Researcher: The surface this binder covers is a mostly helical patch, with some loops, on a eukaryotic serine/threonine-protein phosphatase. The binder is a nanobody, numbered sequentially and not by an antibody scheme.

The target sequence is: MVDGELNVDSLITPLLEVQGCRPGKIVQMTEAEVRGLCIKSCEIFLSQPILLELEAPLKICGDIHGQYTDLLRLFEYGGFPREANYLFLGDYVDRGKQSLETICLLLAYKIKYPENFFLLRGNHECASINCIYGFYDKCKRRFNIKLWKTFTDCFNCLPIAAIVDEKIFCCHGGLSPDL

The starting nanobody is: QVQLVESGGGLVQAGGSLRLSCAASGRSFRVLIMGWYRQAPGKQRELVAAIDKDGDTIYGDFVKGRFTISRGNAKNTVYLQMNSLSVEDTAVYYCFAFVIPDDVDDDDFDGSEAYWGQGTQVTVSS

Structure prediction before any mutation:
């Protein structure tokens, strides 16, 4: 049975508390909290267009690949949500050590600021890729395979592309699985 | 360097079965997950099945219980049993292995390597 209403601030606070700490410091999150992020953010993704129509000012960000310290630095320099509007172009998970902290903070900000924070689907936001580049392994070791499948369902809801100011087409650089 | 050798493809009638095999060889590596992708002409490569070091399996949605991935007795060998084949299963099937060097801790992986076989053609005739 899923617990009650998700409190997204109760996740953002500990996620941000590791700012300035050693890279790789684990943020404690329960399976129920992480599942709640996936379910709630998916509801928001499905309520918004698959092709986003956005306006400047907007900070556009490329691959993160689980580099949580780099994500925190990006917000330090560019402003934490809601100081700035953000569009991330995908590839949040895999390769880096902190895919779970990375994706959880991004989903939490999407839930908190749904009209100011936008995430596109990258190549690594699908099971066929993230089963072999680290995310499956991180989910299984820290939680379980069922949660990994829950992330897969959430990633299937991500928008594909955005048009900024009716002129600038943004999408994830089209990477197939690195072979 | 890790090399993957796959075999077992070929021509089969619809409704028939095939068994693919793949063995990973090389020095100083551990396999974390191994399995199969396929690619039909003009389509993107898609996951068929994978099995991890603990024996847990992942299947592509299109498999629908028709295929079974398993480990062989030989080290780093996997099999894909494909039953109830249809024309839509016609593709090149690629073995893959996700590996980590023996001297790297599981917690330190941030550059793990995926290796791919050359592919084996599976053709299902109606």
């Amino acid at each position: 049975m899923v617990d009650g209403e998700l409190n997204v601030d109760s996740l953002i606070t500990p996620l941000l508390e590791v700012q300035g700490c050693r890279p790789g410091k684990i943020v404690q999150m329960t399976e129920a909290e992480v599942r709640g992020l996936c379910i709630k953010s998916c509801e928001i993704f499905l309520s918004q267009p698959i092709l986003l129509e956005l306006e400047a000012p907007l900070k556009i960000c490329g691959d993160i690949h689980g580099q949580y310290t780099d994500l925190l630095r990006l917000f330090e320099y560019g402003g934490f949500p809601r100081e700035a509007n953000y569009l991330f172009l995908g590839d949040y998970v895999d390769r880096g050590k902190q895919s779970l902290e990375t994706i959880c903070l991004l989903l939490a900000y999407k839930i908190k600021y749904p009209e100011n924070f936008f995430l596109l689907r990258g190549n690594h936001e699908c099971a066929s890729i993230n089963c072999i580049y680290g995310f499956y392994d991180k989910c299984k070791r820290r939680f379980n395979i069922k949660l990994w499948k829950t992330f897969t369902d959430c990633f299937n809801c991500l928008p594909i592309a955005a048009i900024v100011d009716e002129k600038i087409f943004c999408c994830h650089g089209g990477l197939s699985p690195d072979l | 360097q890790v090399q993957l050798v796959e075999s077992g493809g070929g021509l089969v009638q619809a409704g028939g079965s095939l068994r693919l095999s793949c063995a990973a060889s090389g020095r100083s590596f551990r396999v974390l997950i191994m399995g199969w992708y396929r690619q039909a002409p003009g389509k993107q490569r898609e996951l068929v099945a994978a099995i991890d070091k603990d024996g847990d399996t992942i299947y592509g949605d299109f498999v629908k219980g028709r295929f079974t991935i398993s480990r062989g007795n030989a080290k780093n060998t996997v099999y894909l049993q494909m039953n109830s084949l249809s024309v839509e299963d016609t593709a090149v099937y690629y073995c893959f292995a996700f590996v980590i060097p023996d001297d790297v801790d599981d917690d330190d992986f941030d550059g793990s390597e995926a290796y791919w076989g050359q592919g084996t053609q599976v053709t299902v005739s109606s």

How do they meet?

Modeller: All the structures and binding changes here are computed predictions, not measurements. The nanobody's CDR2 sets Asp52, Asp54 and Asp56 around target Lys140, while its Ile33 and Ile58 rest against target Tyr136. Framework and CDR3 aromatics cover target Ile132, and acidic CDR3 residues reach target Lys97 and Arg141.

Researcher: Which direction does predicted affinity move with the nanobody replacement Asp52Trp?

Modeller: Sharply downward. Asp52 hydrogen-bonds to target Tyr136 and forms a salt bridge with target Lys140. The tryptophan variant has no reliable pose, so lost charge and added bulk are only likely causes. The starting design remains the parent sequence.

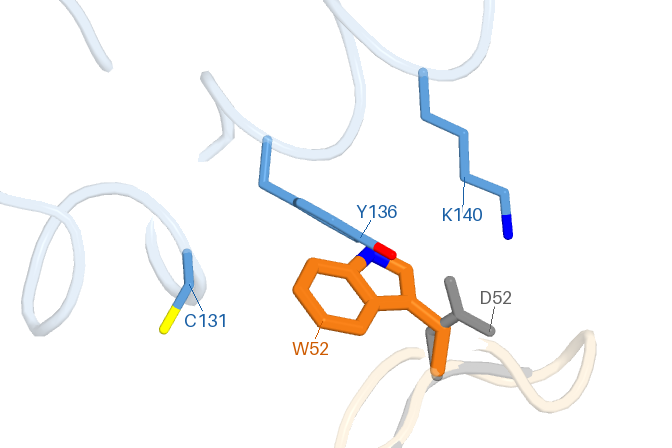
Asp52Trp overlaid on the parent's pose, with the old side chain gray, the new one orange, and target Cys131, Tyr136 and Lys140 blue. Only one of the repeated predictions is pictured each time, with dashes for its possible hydrogen bonds; the text counts only contacts that most of the models share.

Researcher: Say whether Asp56Gly raises predicted binding.

Modeller: It doesn't; it lowers it greatly. Asp56 pairs with target Lys140 and leans on target Ile145. Glycine has no side chain for either job and may loosen the loop, though the variant cannot be placed with confidence.

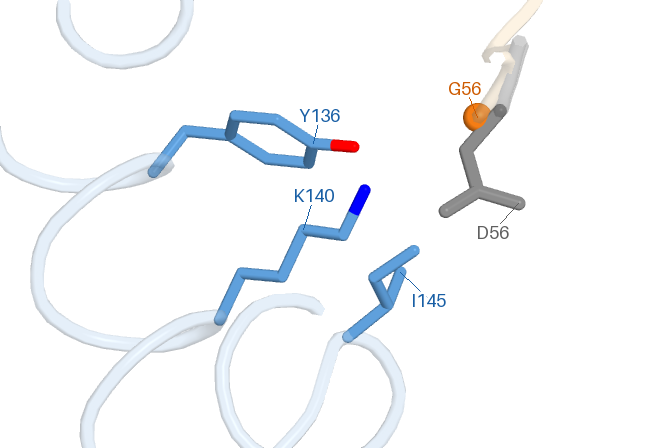
Asp56Gly overlaid on the parent's pose, with target Tyr136, Lys140 and Ile145.

Researcher: Is Asp52Leu together with Asp106Arg an upgrade?

Modeller: No, a large predicted downgrade, with no dependable pose. Leucine cannot make Asp52's polar contacts, and arginine puts a positive charge where Asp106 grazes target Arg141. Either could hurt, and this round cannot separate them.

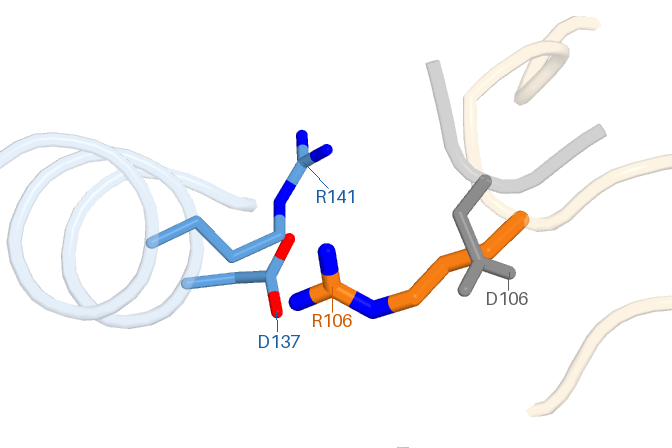
Asp106Arg overlaid on the parent's pose, with target Asp137 and Arg141.

Researcher: Judge the Asp108Gln variant: does modelled binding drop?

Modeller: No, it holds about steady. The salt bridge to target Lys97 fades to a glancing contact, and the binder's Asp107 loses its bridge to target Arg141. These pairings seem to add little here, perhaps because water competes for them. The parent sequence stays.

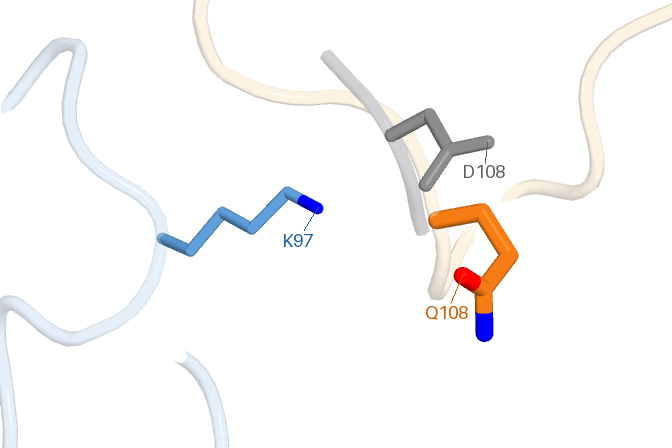
Asp108Gln beside target Lys97.

Researcher: Characterise the effect of Asp52Val on binding.

Modeller: Unfavourable: predicted binding suffers badly, and no trustworthy pose emerges. Valine is close to aspartate in size, so the missing polar contacts with target Tyr136 and Lys140 look a better explanation than bulk alone.

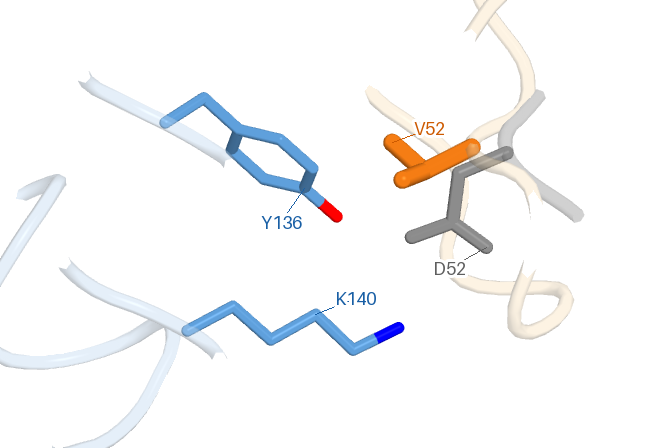
Asp52Val overlaid on the parent's pose, with target Tyr136 and Lys140.

Researcher: Is the effect of Asp52Asn plus Ile58Leu on computed affinity positive, negative, or null?

Modeller: Strongly negative, and the pose is again uncertain. Asparagine keeps aspartate's shape but lacks the charge for target Lys140, while leucine rebranches a side chain that fits against target Tyr136 and Trp148. A need for charge at 52 would fit every variant there, but Ile58Leu may share the blame.

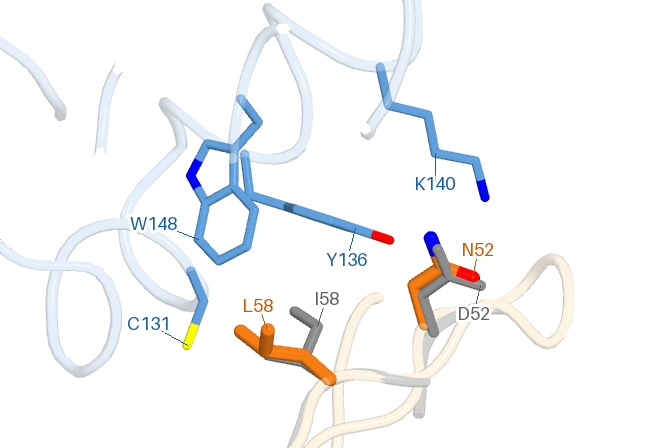
Asp52Asn and Ile58Leu overlaid on the parent's pose, with target Cys131, Tyr136, Lys140 and Trp148.

Researcher: Which direction does predicted affinity move with Phe98Leu and Asp106Gln?

Modeller: Upward, and both enter the parent sequence. In CDR3, Phe98 lies against target Ile132 and Tyr133, whereas leucine keeps only Ile132. Asp106 hardly reaches target Arg141, but glutamine rests against it and hydrogen-bonds to target Asp137, which an acid might repel. Neither replacement can take the credit alone.

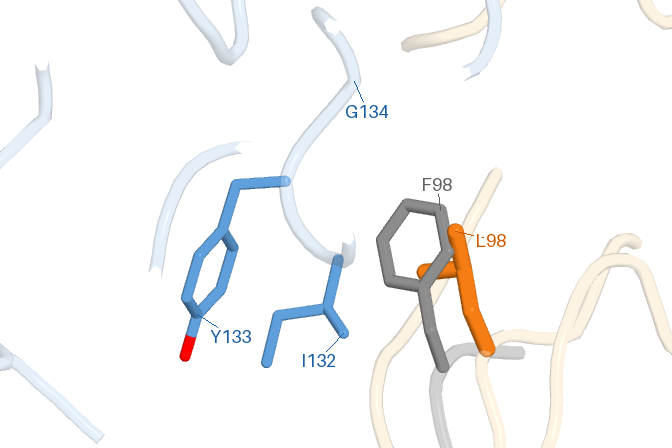
Phe98Leu with target Ile132, Tyr133 and Gly134.

Researcher: Say whether Ile33Met raises modelled binding.

Modeller: It does, by a lot, and it is carried forward. Both side chains at this CDR1 position sit against target Tyr136. Flexible methionine may fit the ring better, but the contacts don't explain the gain: the binder's Leu47, Asp52 and Phe96 actually lose packing against target Cys131, Tyr136 and Ile132, respectively.

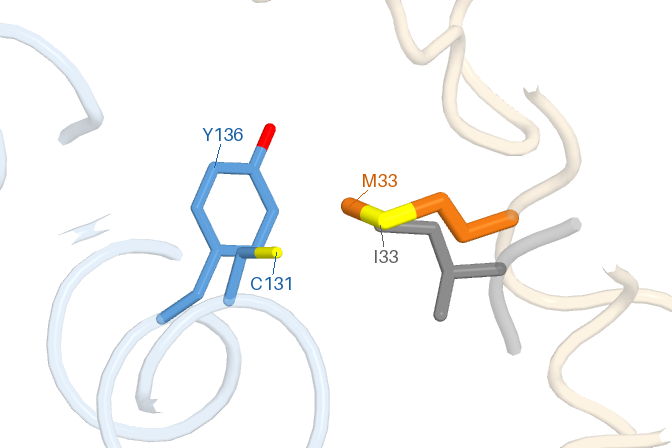
Ile33Met with target Cys131 and Tyr136.

Researcher: Is Asp110Glu an upgrade?

Modeller: No, more of a sidegrade in the predictions, so it is not kept. Asp110 in CDR3 skims target Arg95, and the longer glutamate also skims Lys97 without gripping either. Elsewhere, contacts are traded: the binder's Phe96 and Phe109 gain target Ile132 as its Tyr37 lets go.

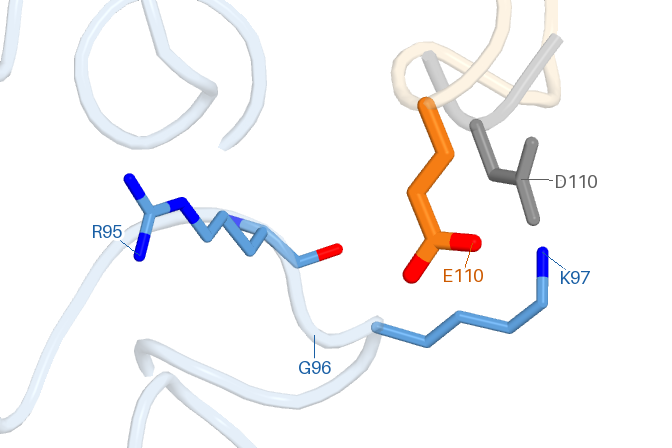
Asp110Glu with target Arg95, Gly96 and Lys97.

Researcher: Judge the Ser112Ala variant: does predicted binding drop?

Modeller: No, it climbs, and Ala112 joins the parent sequence. The CDR3 serine only brushes target Tyr133, and alanine has no consistent target contact, so the benefit is probably indirect. The pose shifts, bringing the binder's Leu47 onto target Cys131 and its Phe96 and Phe109 onto target Ile132, although its Tyr37 and Gln106 give up contacts.

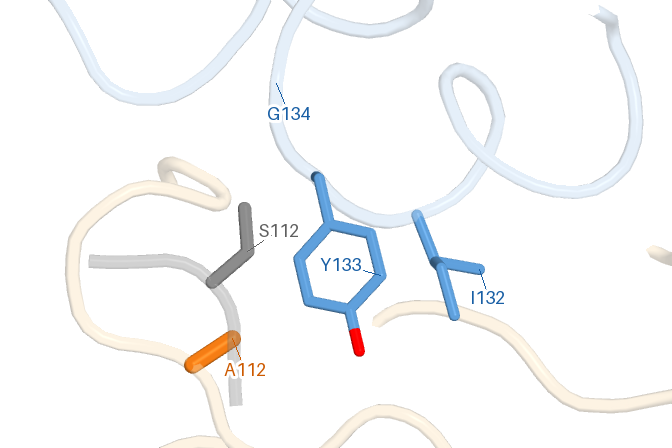
Ser112Ala with target Ile132, Tyr133 and Gly134.

Researcher: Characterise the effect of Leu98Met.

Modeller: Unfavourable: computed binding suffers greatly, so leucine stays. Methionine keeps target Ile132 and adds Tyr133, as phenylalanine does. The pose moves, and the binder's Leu47 loses a backbone hydrogen bond to target Ser128 while its Ile58 leaves target Cys131. A longer side chain here may push the nanobody off a better seat.

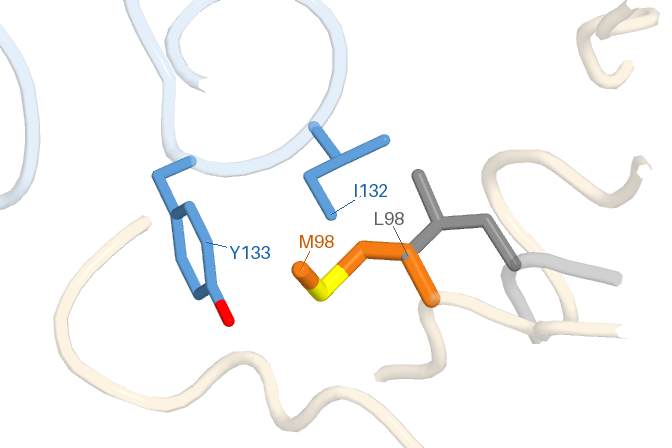
Leu98Met with target Ile132 and Tyr133.

Researcher: Is the effect of Phe96Ala on predicted affinity positive, negative, or null?

Modeller: Positive, and it is carried forward. Phe96, at the base of CDR3, presses on target Ile132, which alanine scarcely reaches. The nanobody resettles: its Met33 gains target Ile132, its Asp52 packs against target Tyr136 again, and its Gln106 regains the bond to target Asp137. Some contacts with target Ser128 and Cys131 go, but removing the ring plausibly allows a better overall fit.

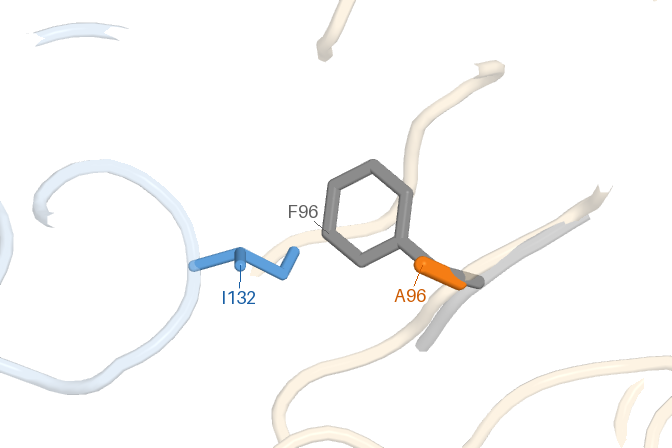
Phe96Ala beside target Ile132, with the old binder overlaid on the new pose.

Researcher: Which direction does modelled affinity move with Gln106Glu?

Modeller: Nowhere much; it stays put, as does the parent sequence. Gln106 now hydrogen-bonds to target Asp137 and Arg141. Glutamate still lies along Arg141 and exchanges those bonds for a salt bridge with it, apparently an even trade beside an acidic and a basic residue.

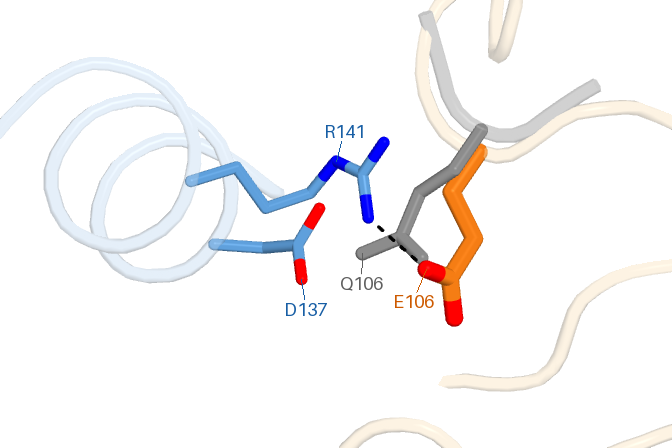
Gln106Glu with target Asp137 and Arg141.

Researcher: Say whether Asp110Ala raises predicted binding.

Modeller: It doesn't; it lowers it. In the current pose, Asp110 hydrogen-bonds to the backbone of target Lys97. Alanine still touches that residue but cannot make the bond. The binder's Phe109 also loses its backbone bond to target Lys138, and its Ala112 and Glu113 lose packing against target Arg95. The aspartate, which is retained, seems to anchor this stretch of CDR3.

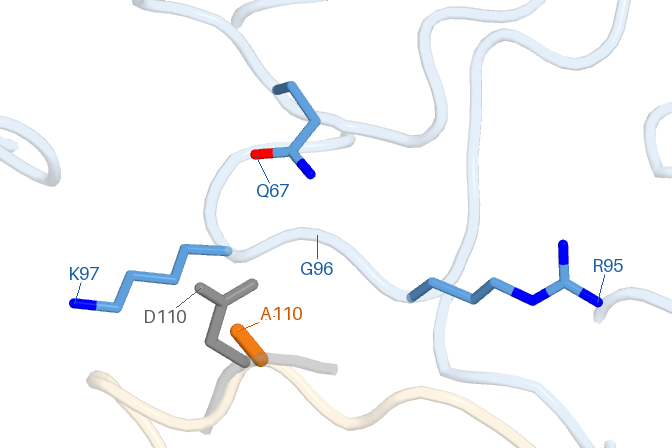
Asp110Ala with target Gln67, Arg95, Gly96 and Lys97.

Researcher: Is Glu113Asp an upgrade?

Modeller: No, a predicted sidegrade, and it is left out. Glu113 lies against target Arg95 and forms a salt bridge with it, while the shorter aspartate only grazes target Arg95 and Tyr133. As at position 108, a CDR3 salt bridge appears dispensable.

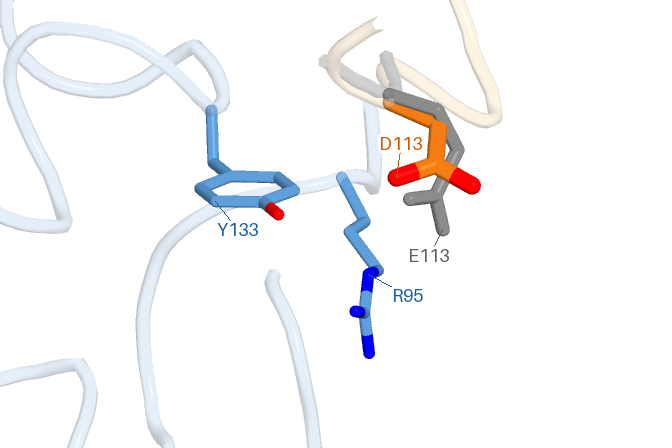
Glu113Asp with target Arg95 and Tyr133.

Researcher: Judge the Leu98Asp variant: does computed binding drop?

Modeller: No, it holds roughly steady, and the parent sequence keeps leucine. Aspartate also contacts target Ile132, where the binder's Tyr37 and Trp116 join it, while its Leu47 leaves target Cys131. Taken with phenylalanine and methionine, this suggests that being short enough to stay off target Tyr133 matters more than being hydrophobic.

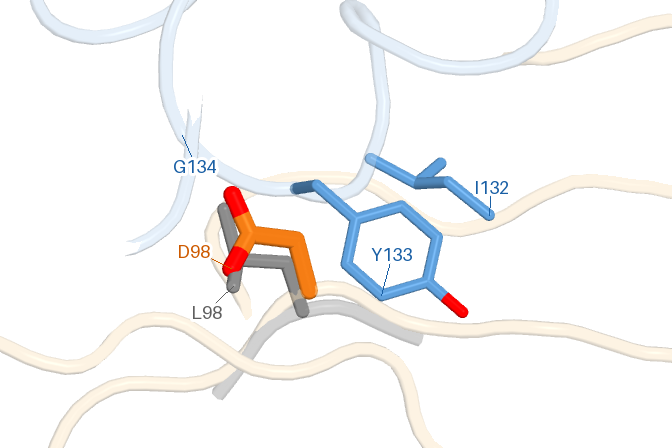
Leu98Asp with target Ile132, Tyr133 and Gly134.

Researcher: Characterise the effect of Ala97Leu.

Modeller: Unfavourable: predicted binding suffers. Ala97 in CDR3 just brushes target Ile132, and leucine finds no stable partner on the target. Yet the binder's Gln106, Phe109 and Asp110 lose hydrogen bonds to target Arg141, Lys138 and Lys97, respectively, so the extra bulk may reshape the loop from its base.

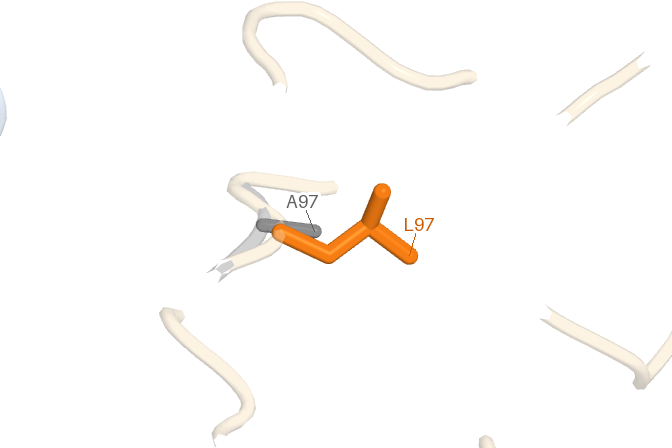
Ala97Leu with the old binder overlaid on the new pose and no target residue near enough to draw.

Researcher: Is the effect of Ala97Trp on modelled affinity positive, negative, or null?

Modeller: Negative, by a wide margin. Like alanine, tryptophan hardly meets target Ile132. The binder's Gln106 loses its hold on target Asp137 and Arg141, despite some new packing elsewhere. As with leucine, the likely trouble is crowding within the nanobody.

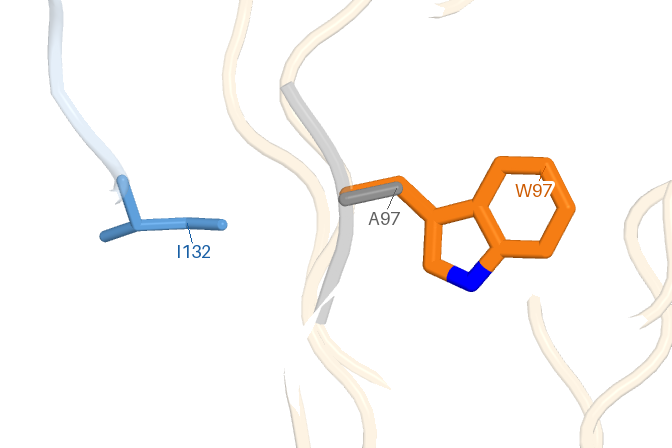
Ala97Trp beside target Ile132.

Researcher: Which design comes out best overall?

Modeller: The one carrying Ile33Met, Phe96Ala, Phe98Leu, Asp106Gln and Ser112Ala. It is predicted to bind far better than the start, with a confidently modelled interface.

Its sequence is: QVQLVESGGGLVQAGGSLRLSCAASGRSFRVLMMGWYRQAPGKQRELVAAIDKDGDTIYGDFVKGRFTISRGNAKNTVYLQMNSLSVEDTAVYYCAALVIPDDVDQDDFDGAEAYWGQGTQVTVSS

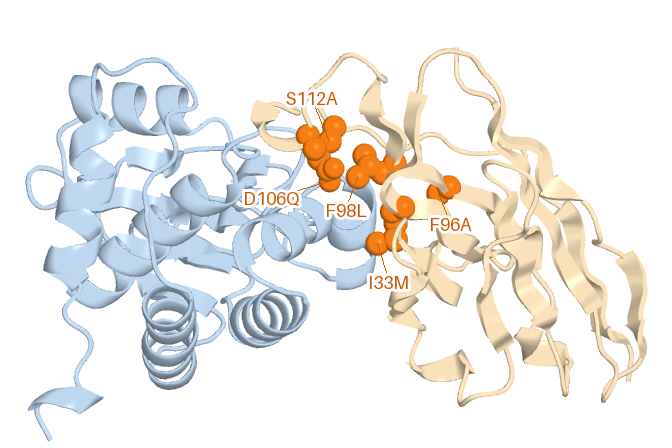
The final complex, with the target pale blue, the binder pale orange, and side chains that differ from the start as orange spheres.

Researcher: What does this target want from a binder?

Modeller: The predictions favour an acidic CDR2 around target Lys140, especially Asp52 and Asp56, with the binder's Met33 and Ile58 providing hydrophobic cover for target Tyr136. Near target Ile132 and Tyr133, they favour compact binder residues: alanine at 96, 97 and 112, and leucine or the similarly short aspartate at 98. Elsewhere in CDR3, they favour glutamine or glutamate at 106 against target Arg141, and a hydrogen-bond acceptor such as Asp110 for the backbone of target Lys97. The salt bridges from binder positions 108 and 113 look optional. The changes to avoid, on these predictions, are removing the acid at 52, 56 or 110, adding bulk at 97, and lengthening the side chain at 98.